# A Minibinder for 2,3-Dihydroxybenzoate-2,3-Dehydrogenase

The starting design is a 74-residue minibinder that lays a strand and a helix against its target, 2,3-dihydroxybenzoate-2,3-dehydrogenase from Moraxella cuniculi. Every structure and every verdict on binding here comes from computation, not measurement.

Target sequence, possibly one domain of the enzyme: MNVAVFGASKGLGLYLAEGLADKGFLVHGFSRTKPKSPSVIHHNCDVTVDYSINKALKDAGVEFDLIIYCCCLWQEHESMTAAQLQEFIHTGPLGFYQVIEMLNNLQFIKPNANIVSIGSIAANHVDQSSHPAYAISKKLQEILVKRLQANYHLGLKITNLKLGTMGQSFVKVQEVLAVIELIISLGQSSMLSGITLTSTADAVA

Starting design: DDNEIRTETFIIRDPEDGLDYEVIFIRQGNLFFAITILLGSEVVMEADLNMFGPSDDELRDVGRKLINLYKKLH

This is the structural model for those sequences.
Amino acid sequence: MNVAVFGASKGLGLYLAEGLADKGFLVHGFSRTKPKSPSVIHHNCDVTVDYSINKALKDAGVEFDLIIYCCCLWQEHESMTAAQLQEFIHTGPLGFYQVIEMLNNLQFIKPNANIVSIGSIAANHVDQSSHPAYAISKKLQEILVKRLQANYHLGLKITNLKLGTMGQSFVKVQEVLAVIELIISLGQSSMLSGITLTSTADAVA
Amino acid sequence: DDNEIRTETFIIRDPEDGLDYEVIFIRQGNLFFAITILLGSEVVMEADLNMFGPSDDELRDVGRKLINLYKKLH
Repeated sequence: MNVAVFGASKGLGLYLAEGLADKGFLVHGFSRTKPKSPSVIHHNCDVTVDYSINKALKDAGVEFDLIIYCCCLWQEHESMTAAQLQEFIHTGPLGFYQVIEMLNNLQFIKPNANIVSIGSIAANHVDQSSHPAYAISKKLQEILVKRLQANYHLGLKITNLKLGTMGQSFVKVQEVLAVIELIISLGQSSMLSGITLTSTADAVA
Repeated sequence: DDNEIRTETFIIRDPEDGLDYEVIFIRQGNLFFAITILLGSEVVMEADLNMFGPSDDELRDVGRKLINLYKKLH
């Protein structure tokens, strides 16, 4: 099974890539910087640049059974400027759409492949978020997922995996891996279009 | 009729814990678009679906897998 993980240099993307490699998958990691993981096949890729995506995918030269999009800008922002919002939107939702479009155009998505978009519960309450550019970007990514799901001519199996807070007392990487394993275990006619993974600590919010 | 929202409910007993899970699917016509799993009165799992014309066996398989995921997370 060939796996593509976009945003695999650090954080959730790296841990998912390593966890899938440990399970015997051939994992291709796409990020601007090379992670220090020997188990992940690295491809230098800027998801905001079409030529970079095209080159990275052609260099990998494989069709994927599983595609996970983890690219997301995260930074504290005291106020939301149009420039900050643009940065979040380029890396998250637009990068996601460009990657899927390029994969589809190159025919690198295997039949019945699973695509997992890493979403956020922040998309549920955009107007109340203390991180509005992040929340808006995650909501837009969710909307783009729904648009792609509705285009049955593409025949794409895409899951919006909405996550709560990650961390030791919150959502753990092993739990995200368990959801991904569920997604790939489903039959050809069974599409899990969305699922939310939170912790009891998130329920207080 | 095909425009009406309907539910289909299964009781699935998990052999490991011996508990009965109420698995509720929501459909419009042949499109099954949501699943809710209850243990007693508590919602323990929710997900969105896109399944067209599934058999009862396919529905039960999705339900069992989501129950197994719930138990793995808790």

The binder's fourth strand pairs with a target strand through backbone hydrogen bonds, from Asp48 to target Ser193 and Gly194, and from Asn50 to target Met191. Along the same stretch, Ala47, Leu49 and Met51 rest against target Ile195, Leu192 and Ser190, respectively.

The binder's first helix covers the neighboring surface. Its Lys65, Leu66 and Leu69 gather around target Leu182, Leu73 reaches target Glu175 and Leu197, and Glu58 hydrogen-bonds to target Ser189. Each step alters the best design so far, called the incumbent, and is judged against it.

## The paired strand

Problem: What does threonine in place of Asp48 do in the binder's fourth strand?

Solution: Predicted affinity is about the same, so the starting design remains the incumbent. Threonine preserves the backbone pairing with target Ser193 and Gly194, and its side chain hydrogen-bonds to residues that aspartate's only leans against. Such bonds may bring little net benefit because they replace bonds to water.

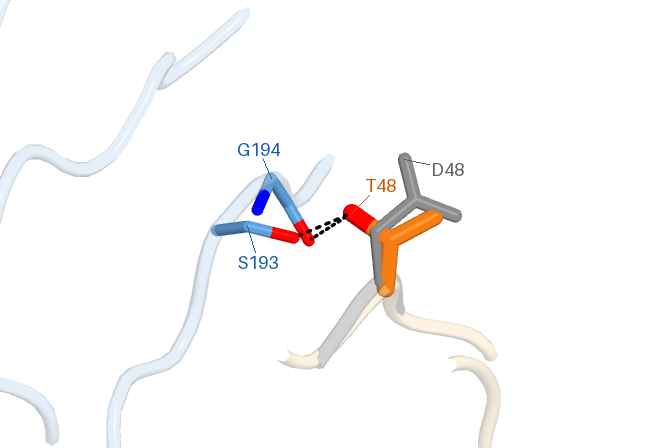
Threonine (orange) in place of Asp48 (gray), with target Ser193 and Gly194 in blue. In every panel, a dashed line is a polar contact in that particular model; a bond that most other predictions lack is treated as absent in the text.

Problem: Farther along that strand, how does isoleucine in place of Asn50 fare?

Solution: It is predicted to improve binding, and this design becomes the incumbent. Like asparagine, isoleucine touches target Met191 and pairs with its backbone, but it also reaches target Gln149 and Ser193. The broader contact plausibly explains the result, perhaps helped by isoleucine's preference for strands.

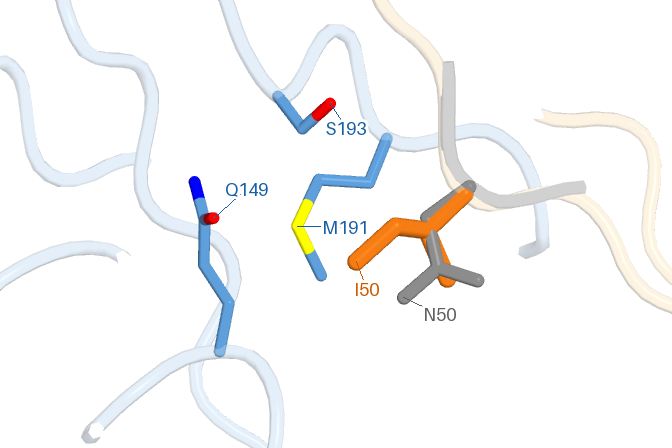
Isoleucine in place of Asn50, beside target Gln149, Met191 and Ser193.

## The helix and its tail

Problem: Take isoleucine in place of Val62 and valine in place of Leu73, both in the binder's helix, with arginine in place of His74 just beyond it. What is their joint effect?

Solution: Predicted affinity is higher, and all three replacements are carried forward. Val62 only grazes target Leu186 and Ser190, whereas the larger isoleucine settles against Leu186. Val73 retains the contacts with target Glu175 and Leu197, and position 74 has no lasting contact before or after. Better nonpolar packing at position 62 is a reasonable guess, but this step cannot assign credit to any single replacement.

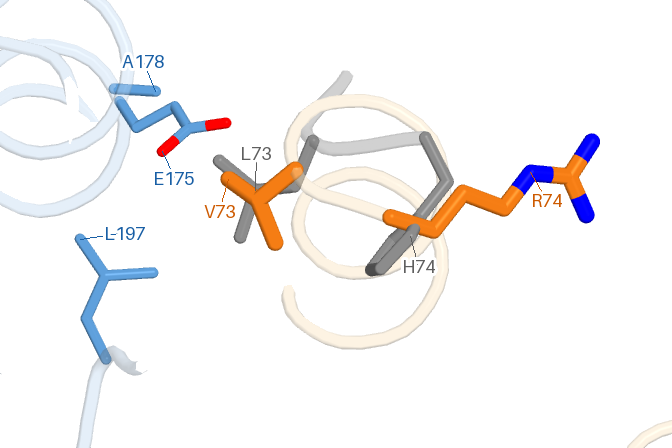
Valine in place of Leu73 and arginine in place of His74, with target Glu175, Ala178 and Leu197.

## The sheet around the pairing

Problem: What follows from valine in place of Glu46, in the binder's fourth strand?

Solution: The result is a large predicted loss, and the incumbent stands. Glu46 only brushes target Ile195, yet with valine the binder can no longer be placed on the target with confidence. So faint a contact does not explain the outcome, and valine's general suitability for strands does not prevent it.

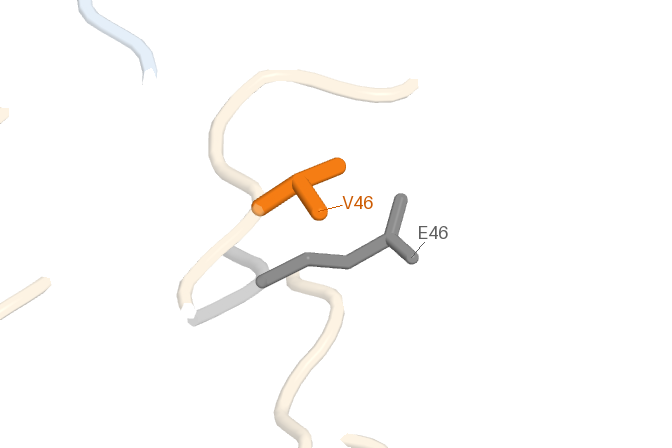
Valine in place of Glu46, with no target residue near enough to draw.

Problem: On the same strand, how does the complex respond to aspartate in place of Phe52?

Solution: The replacement is predicted to destabilize it severely and is dropped. In the incumbent, Phe52 lies against target Tyr152, while the variant has no reliable bound arrangement. A short, charged side chain is probably a poor substitute for a broad aromatic surface next to a tyrosine ring.

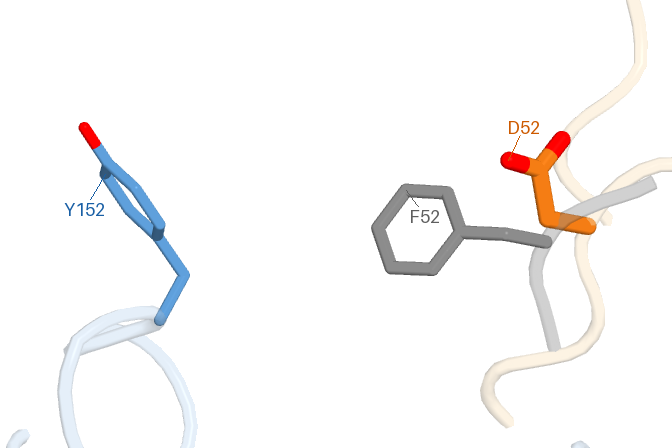
Aspartate in place of Phe52, near target Tyr152.

Problem: Does isoleucine in place of Leu31, in the binder's third strand, make a difference?

Solution: Yes, predicted affinity is far lower, so leucine stays. Leu31 has only a glancing contact with target Tyr152, but its isomer leaves the binder's placement uncertain. Isoleucine branches closer to the backbone, which might disturb packing within the binder; the direct contact alone says little.

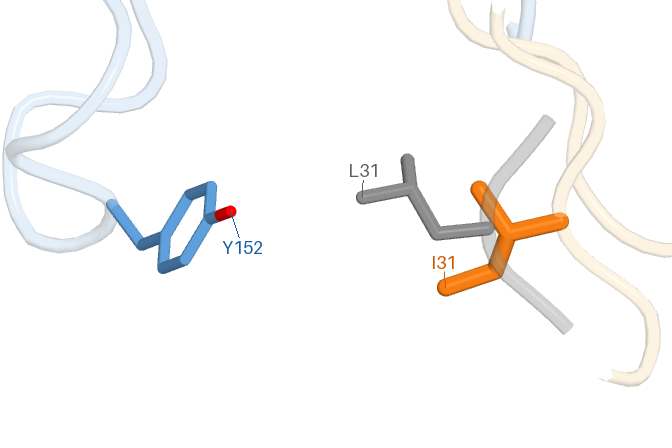
Isoleucine in place of Leu31, near target Tyr152.

Problem: And isoleucine in place of Met51, back in the fourth strand?

Solution: This is predicted to impair binding greatly, and it is not kept. Isoleucine still meets target Ser190, as methionine does, but elsewhere Phe52 parts from target Tyr152 and Ile62 from target Leu186. Exchanging a flexible chain for a stiff, branched one seems to shift how both strand and helix sit. A replacement can preserve its own contact while costing others theirs.

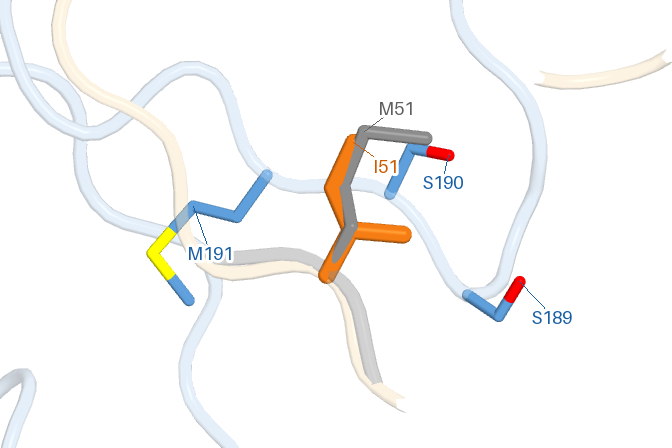
Isoleucine in place of Met51, with target Ser189, Ser190 and Met191.

## Helix and sheet side by side

Problem: In the binder's helix, what comes of valine in place of Leu66?

Solution: A steep predicted loss leaves the incumbent unchanged. Leu66 presses against target Leu182, and with valine no convincing complex emerges. Valine is shorter and less comfortable in a helix, so lost reach, a less stable helix or both could be responsible.

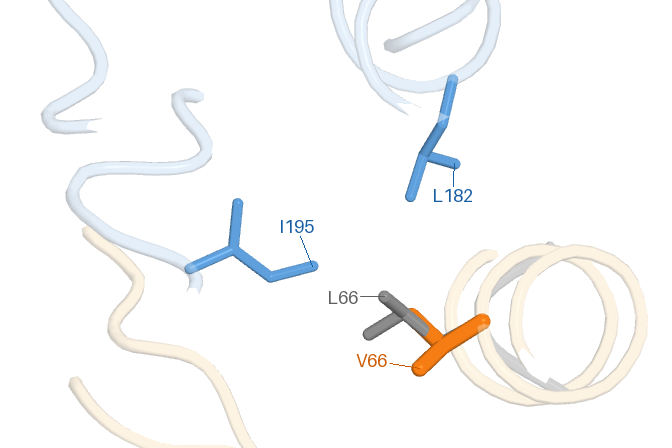
Valine in place of Leu66, with target Leu182 and Ile195.

Problem: How does glycine in place of Leu49 affect the binder's fourth strand and its hold on the target?

Solution: Predicted affinity falls sharply, and the replacement is discarded. Leu49 nestles against target Leu192 while its backbone hydrogen-bonds to target Ser193; the glycine variant finds no well-defined position. Glycine could in principle make the same hydrogen bond, so the likelier costs are the missing nonpolar side chain and a floppier strand.

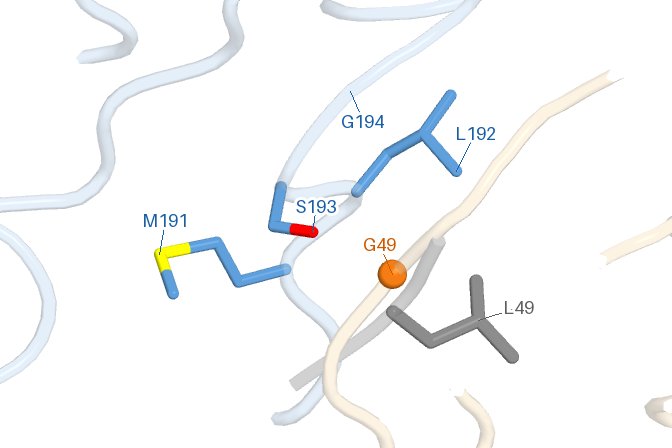
Glycine in place of Leu49, opposite target Met191, Leu192, Ser193 and Gly194.

Problem: Returning to the third strand, what about valine in place of Leu31?

Solution: It brings a large predicted loss, and leucine again stays. The light touch on target Tyr152 disappears, though that seems too little to account for the effect. Valine and isoleucine both branch next to the backbone and both fare badly, suggesting that this position depends on leucine's shape as well as its nonpolar character.

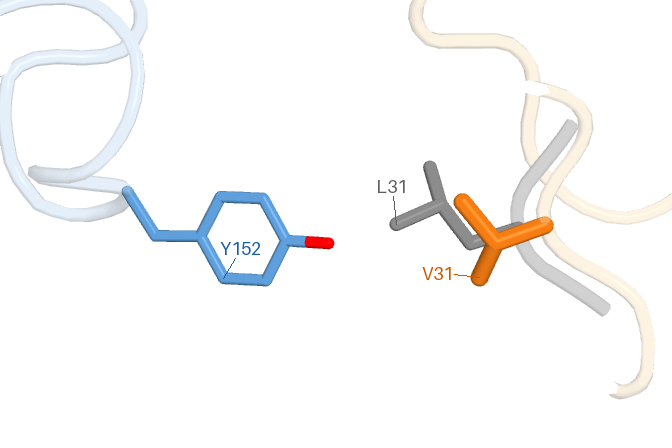
Valine in place of Leu31, with target Tyr152.

Problem: What happens with leucine in place of Lys65, in the binder's helix?

Solution: Leucine is predicted to destabilize the complex strongly, so the incumbent holds. Lys65 lies along target Leu182 and hydrogen-bonds to the backbone of target Ser185, whereas the variant cannot be positioned reliably. Lysine appears to serve here with both its hydrocarbon stem and its polar tip, and leucine can imitate only the stem.

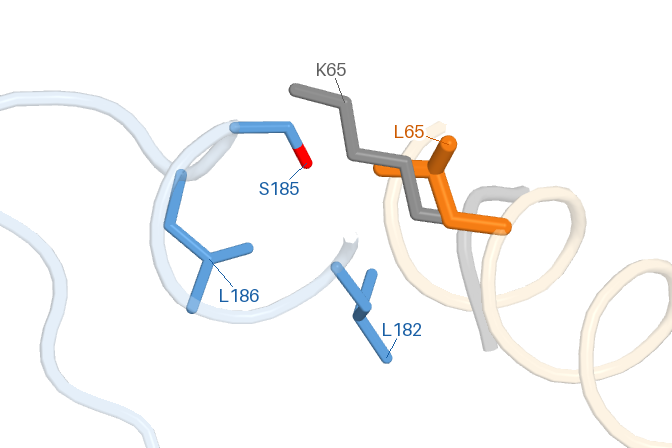
Leucine in place of Lys65, with target Leu182, Ser185 and Leu186.

Problem: How does valine in place of Ile35, in the binder's third strand, turn out?

Solution: It yields a predicted gain and gives a new incumbent. Neither side chain makes a persistent contact with the target, so the contacts do not explain this. The smaller residue may adjust the binder's internal packing, but that is conjecture.

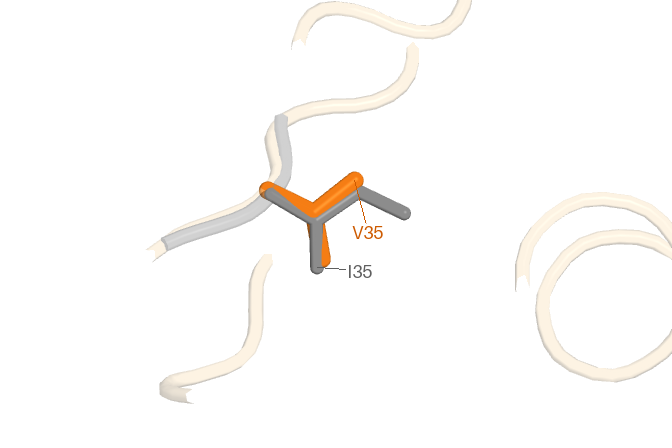
Valine in place of Ile35, with no target residue close enough to show.

Problem: With Val35 now in the binder, what does aspartate in place of Phe52 do?

Solution: Predicted affinity is lower, though the drop is less severe than before, and phenylalanine is retained. Aspartate gives up the contact with target Tyr152 and finds no steady partner of its own. The same direction in both backgrounds supports the inference that the ring's packing matters.

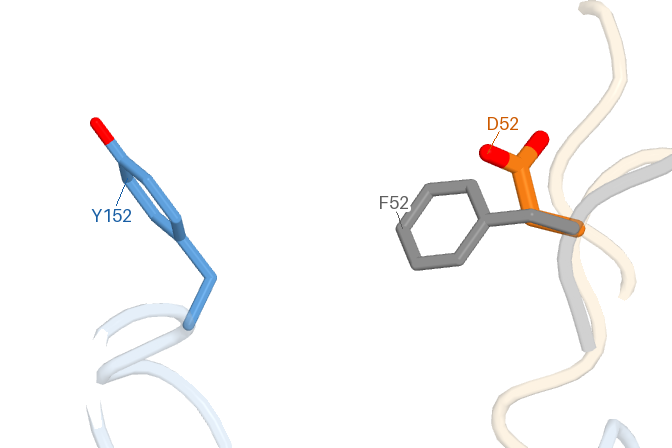
Aspartate in place of Phe52, shown with target Tyr152.

## The fourth strand and the loops

Problem: Does glutamine in place of Glu42, early in the binder's fourth strand, shift the prediction?

Solution: Predicted affinity is essentially unchanged, and the incumbent keeps its glutamate. Neither residue engages the target consistently, so this negative charge appears to matter little to the interface.

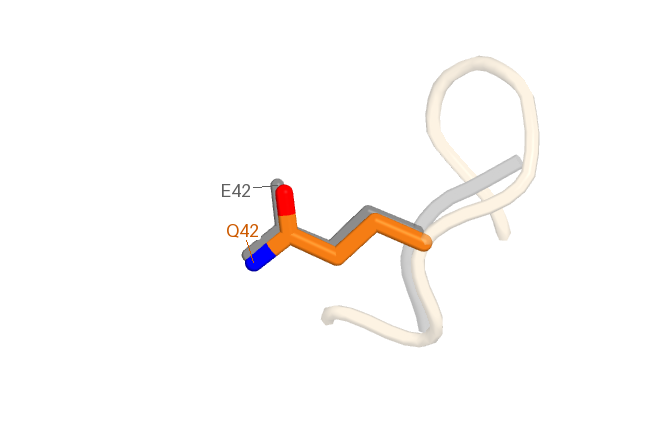
Glutamine in place of Glu42, with no target residue within drawing range.

Problem: What of aspartate in place of Ser55, in the binder loop between strand and helix?

Solution: The step is neutral for predicted binding and is not carried forward. Serine has no regular partner on the target, and aspartate acquires none. The added charge presumably faces water, where it is easily accommodated.

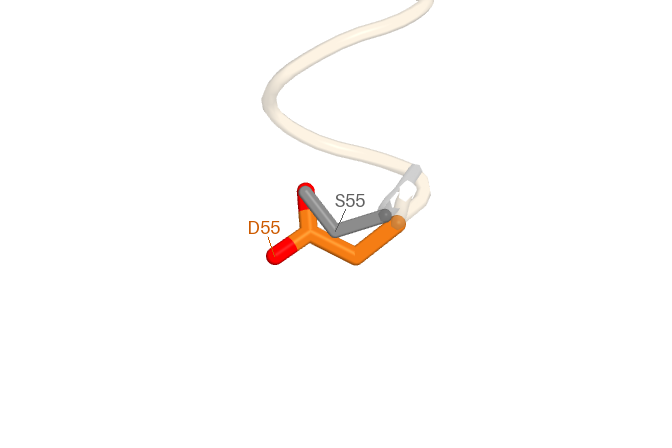
Aspartate in place of Ser55, with no target residue near enough to appear.

Problem: In the fourth strand, how does arginine in place of Ile50 compare?

Solution: Predicted affinity stays about level, so isoleucine remains. Arginine keeps both the packing and the backbone pairing with target Met191. It trades isoleucine's packing against target Gln149 and Ser193 for a hydrogen bond to the Gln149 backbone and a contact with target Tyr152. Both residues reach beyond Met191 to the target helix, as the original asparagine does not, which may be why such different chemistries serve about equally well.

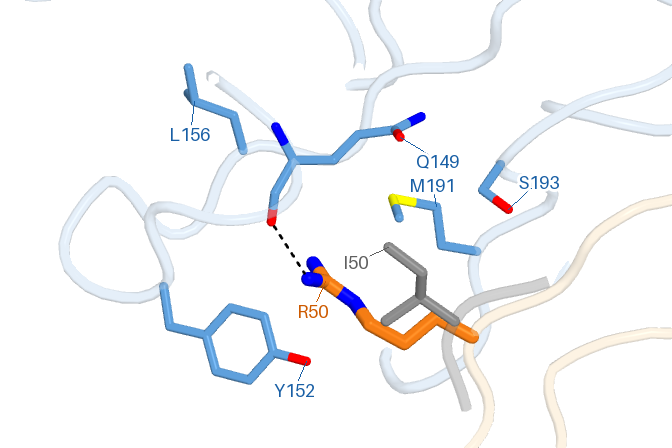
Arginine in place of Ile50, among target Gln149, Tyr152, Leu156, Met191 and Ser193.

Problem: One position earlier, what is the effect of glutamate in place of Leu49?

Solution: It is predicted to impair binding drastically and is set aside. Where leucine fits against target Leu192, glutamate leaves no trustworthy model of the complex, plausibly because burying a charge there is costly. Taken with the glycine result, this suggests that the position needs nonpolar bulk.

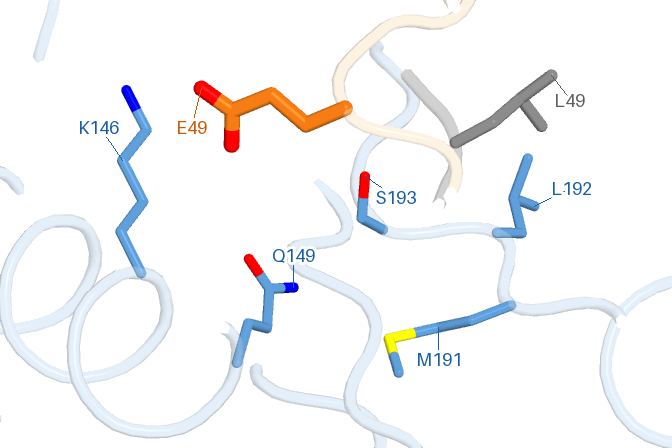
Glutamate in place of Leu49, laid onto the earlier design's pose, with target Lys146, Gln149, Met191, Leu192 and Ser193.

Problem: Consider serine in place of Asp1 and aspartate in place of Asn3, in the binder's opening loop, together with valine in place of Glu46 in the fourth strand. How does the combination fare?

Solution: Predicted affinity is much lower, and none of the three is kept. In the incumbent, Asp1 and Asn3 have no sustained contact with the target and Glu46 just skims target Ile195; the variant's placement is unresolved. Val46 is the leading suspect, since it gives a large predicted loss on its own in an earlier incumbent, but the loop replacements are never tested separately.

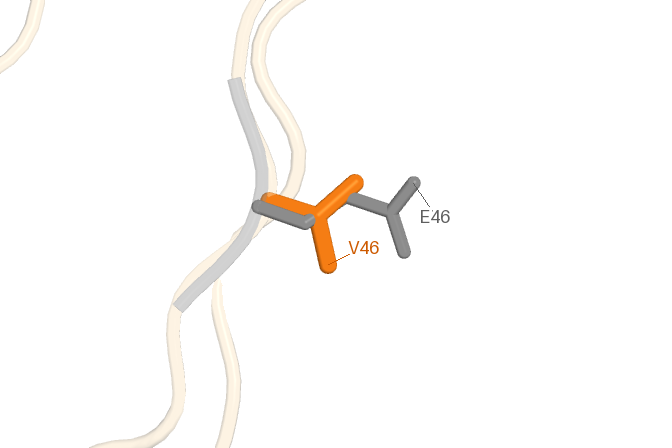
Valine in place of Glu46, with no target residue close enough to include.

## The whole interface

The best design overall carries Val35, Ile50, Ile62, Val73 and Arg74. Its predicted affinity is far higher than that of the starting design, and its interface is modelled with confidence.

Final design: DDNEIRTETFIIRDPEDGLDYEVIFIRQGNLFFAVTILLGSEVVMEADLIMFGPSDDELRDIGRKLINLYKKVR

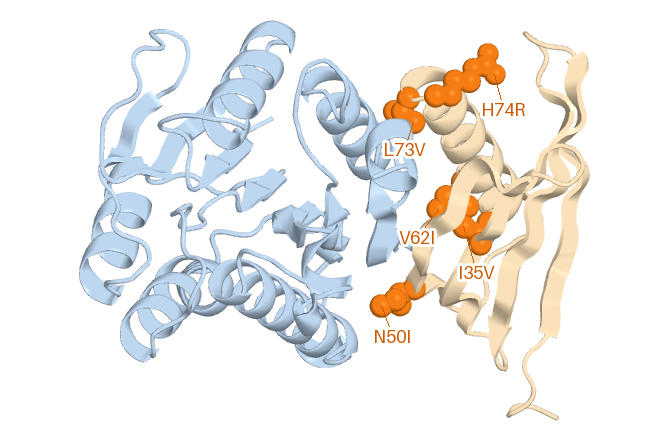
The final complex, with the target in pale blue, the binder in pale orange and the side chains that differ from the start as orange spheres.

What does this target want from a binder? The predictions favor a strand whose backbone pairs with target Met191, Ser193 and Gly194. On that strand they favor nonpolar leucine at 49 against target Leu192, flexible methionine at 51 by target Ser190, and aromatic phenylalanine at 52 against target Tyr152. Binder position 50 does best with a side chain that reaches target Gln149, whether isoleucine or arginine, while position 48 accepts aspartate or threonine.

Beside the strand, they favor a helix that covers the target's nonpolar patch: Ile62 on target Leu186, Leu66 and Leu69 around target Leu182, and Val73 by target Leu197. Lys65 supplies both a nonpolar stem and a hydrogen bond to the backbone of target Ser185.

The predictions argue against glycine or glutamate at binder position 49, aspartate at 52, leucine at 65, and side chains that branch next to the backbone at 31, 46, 51 and 66. They tolerate the charge changes at 42 and 55. Yet their preference for Leu31, Val35 and Glu46 shows that a binder residue with little or no target contact can still matter to predicted binding.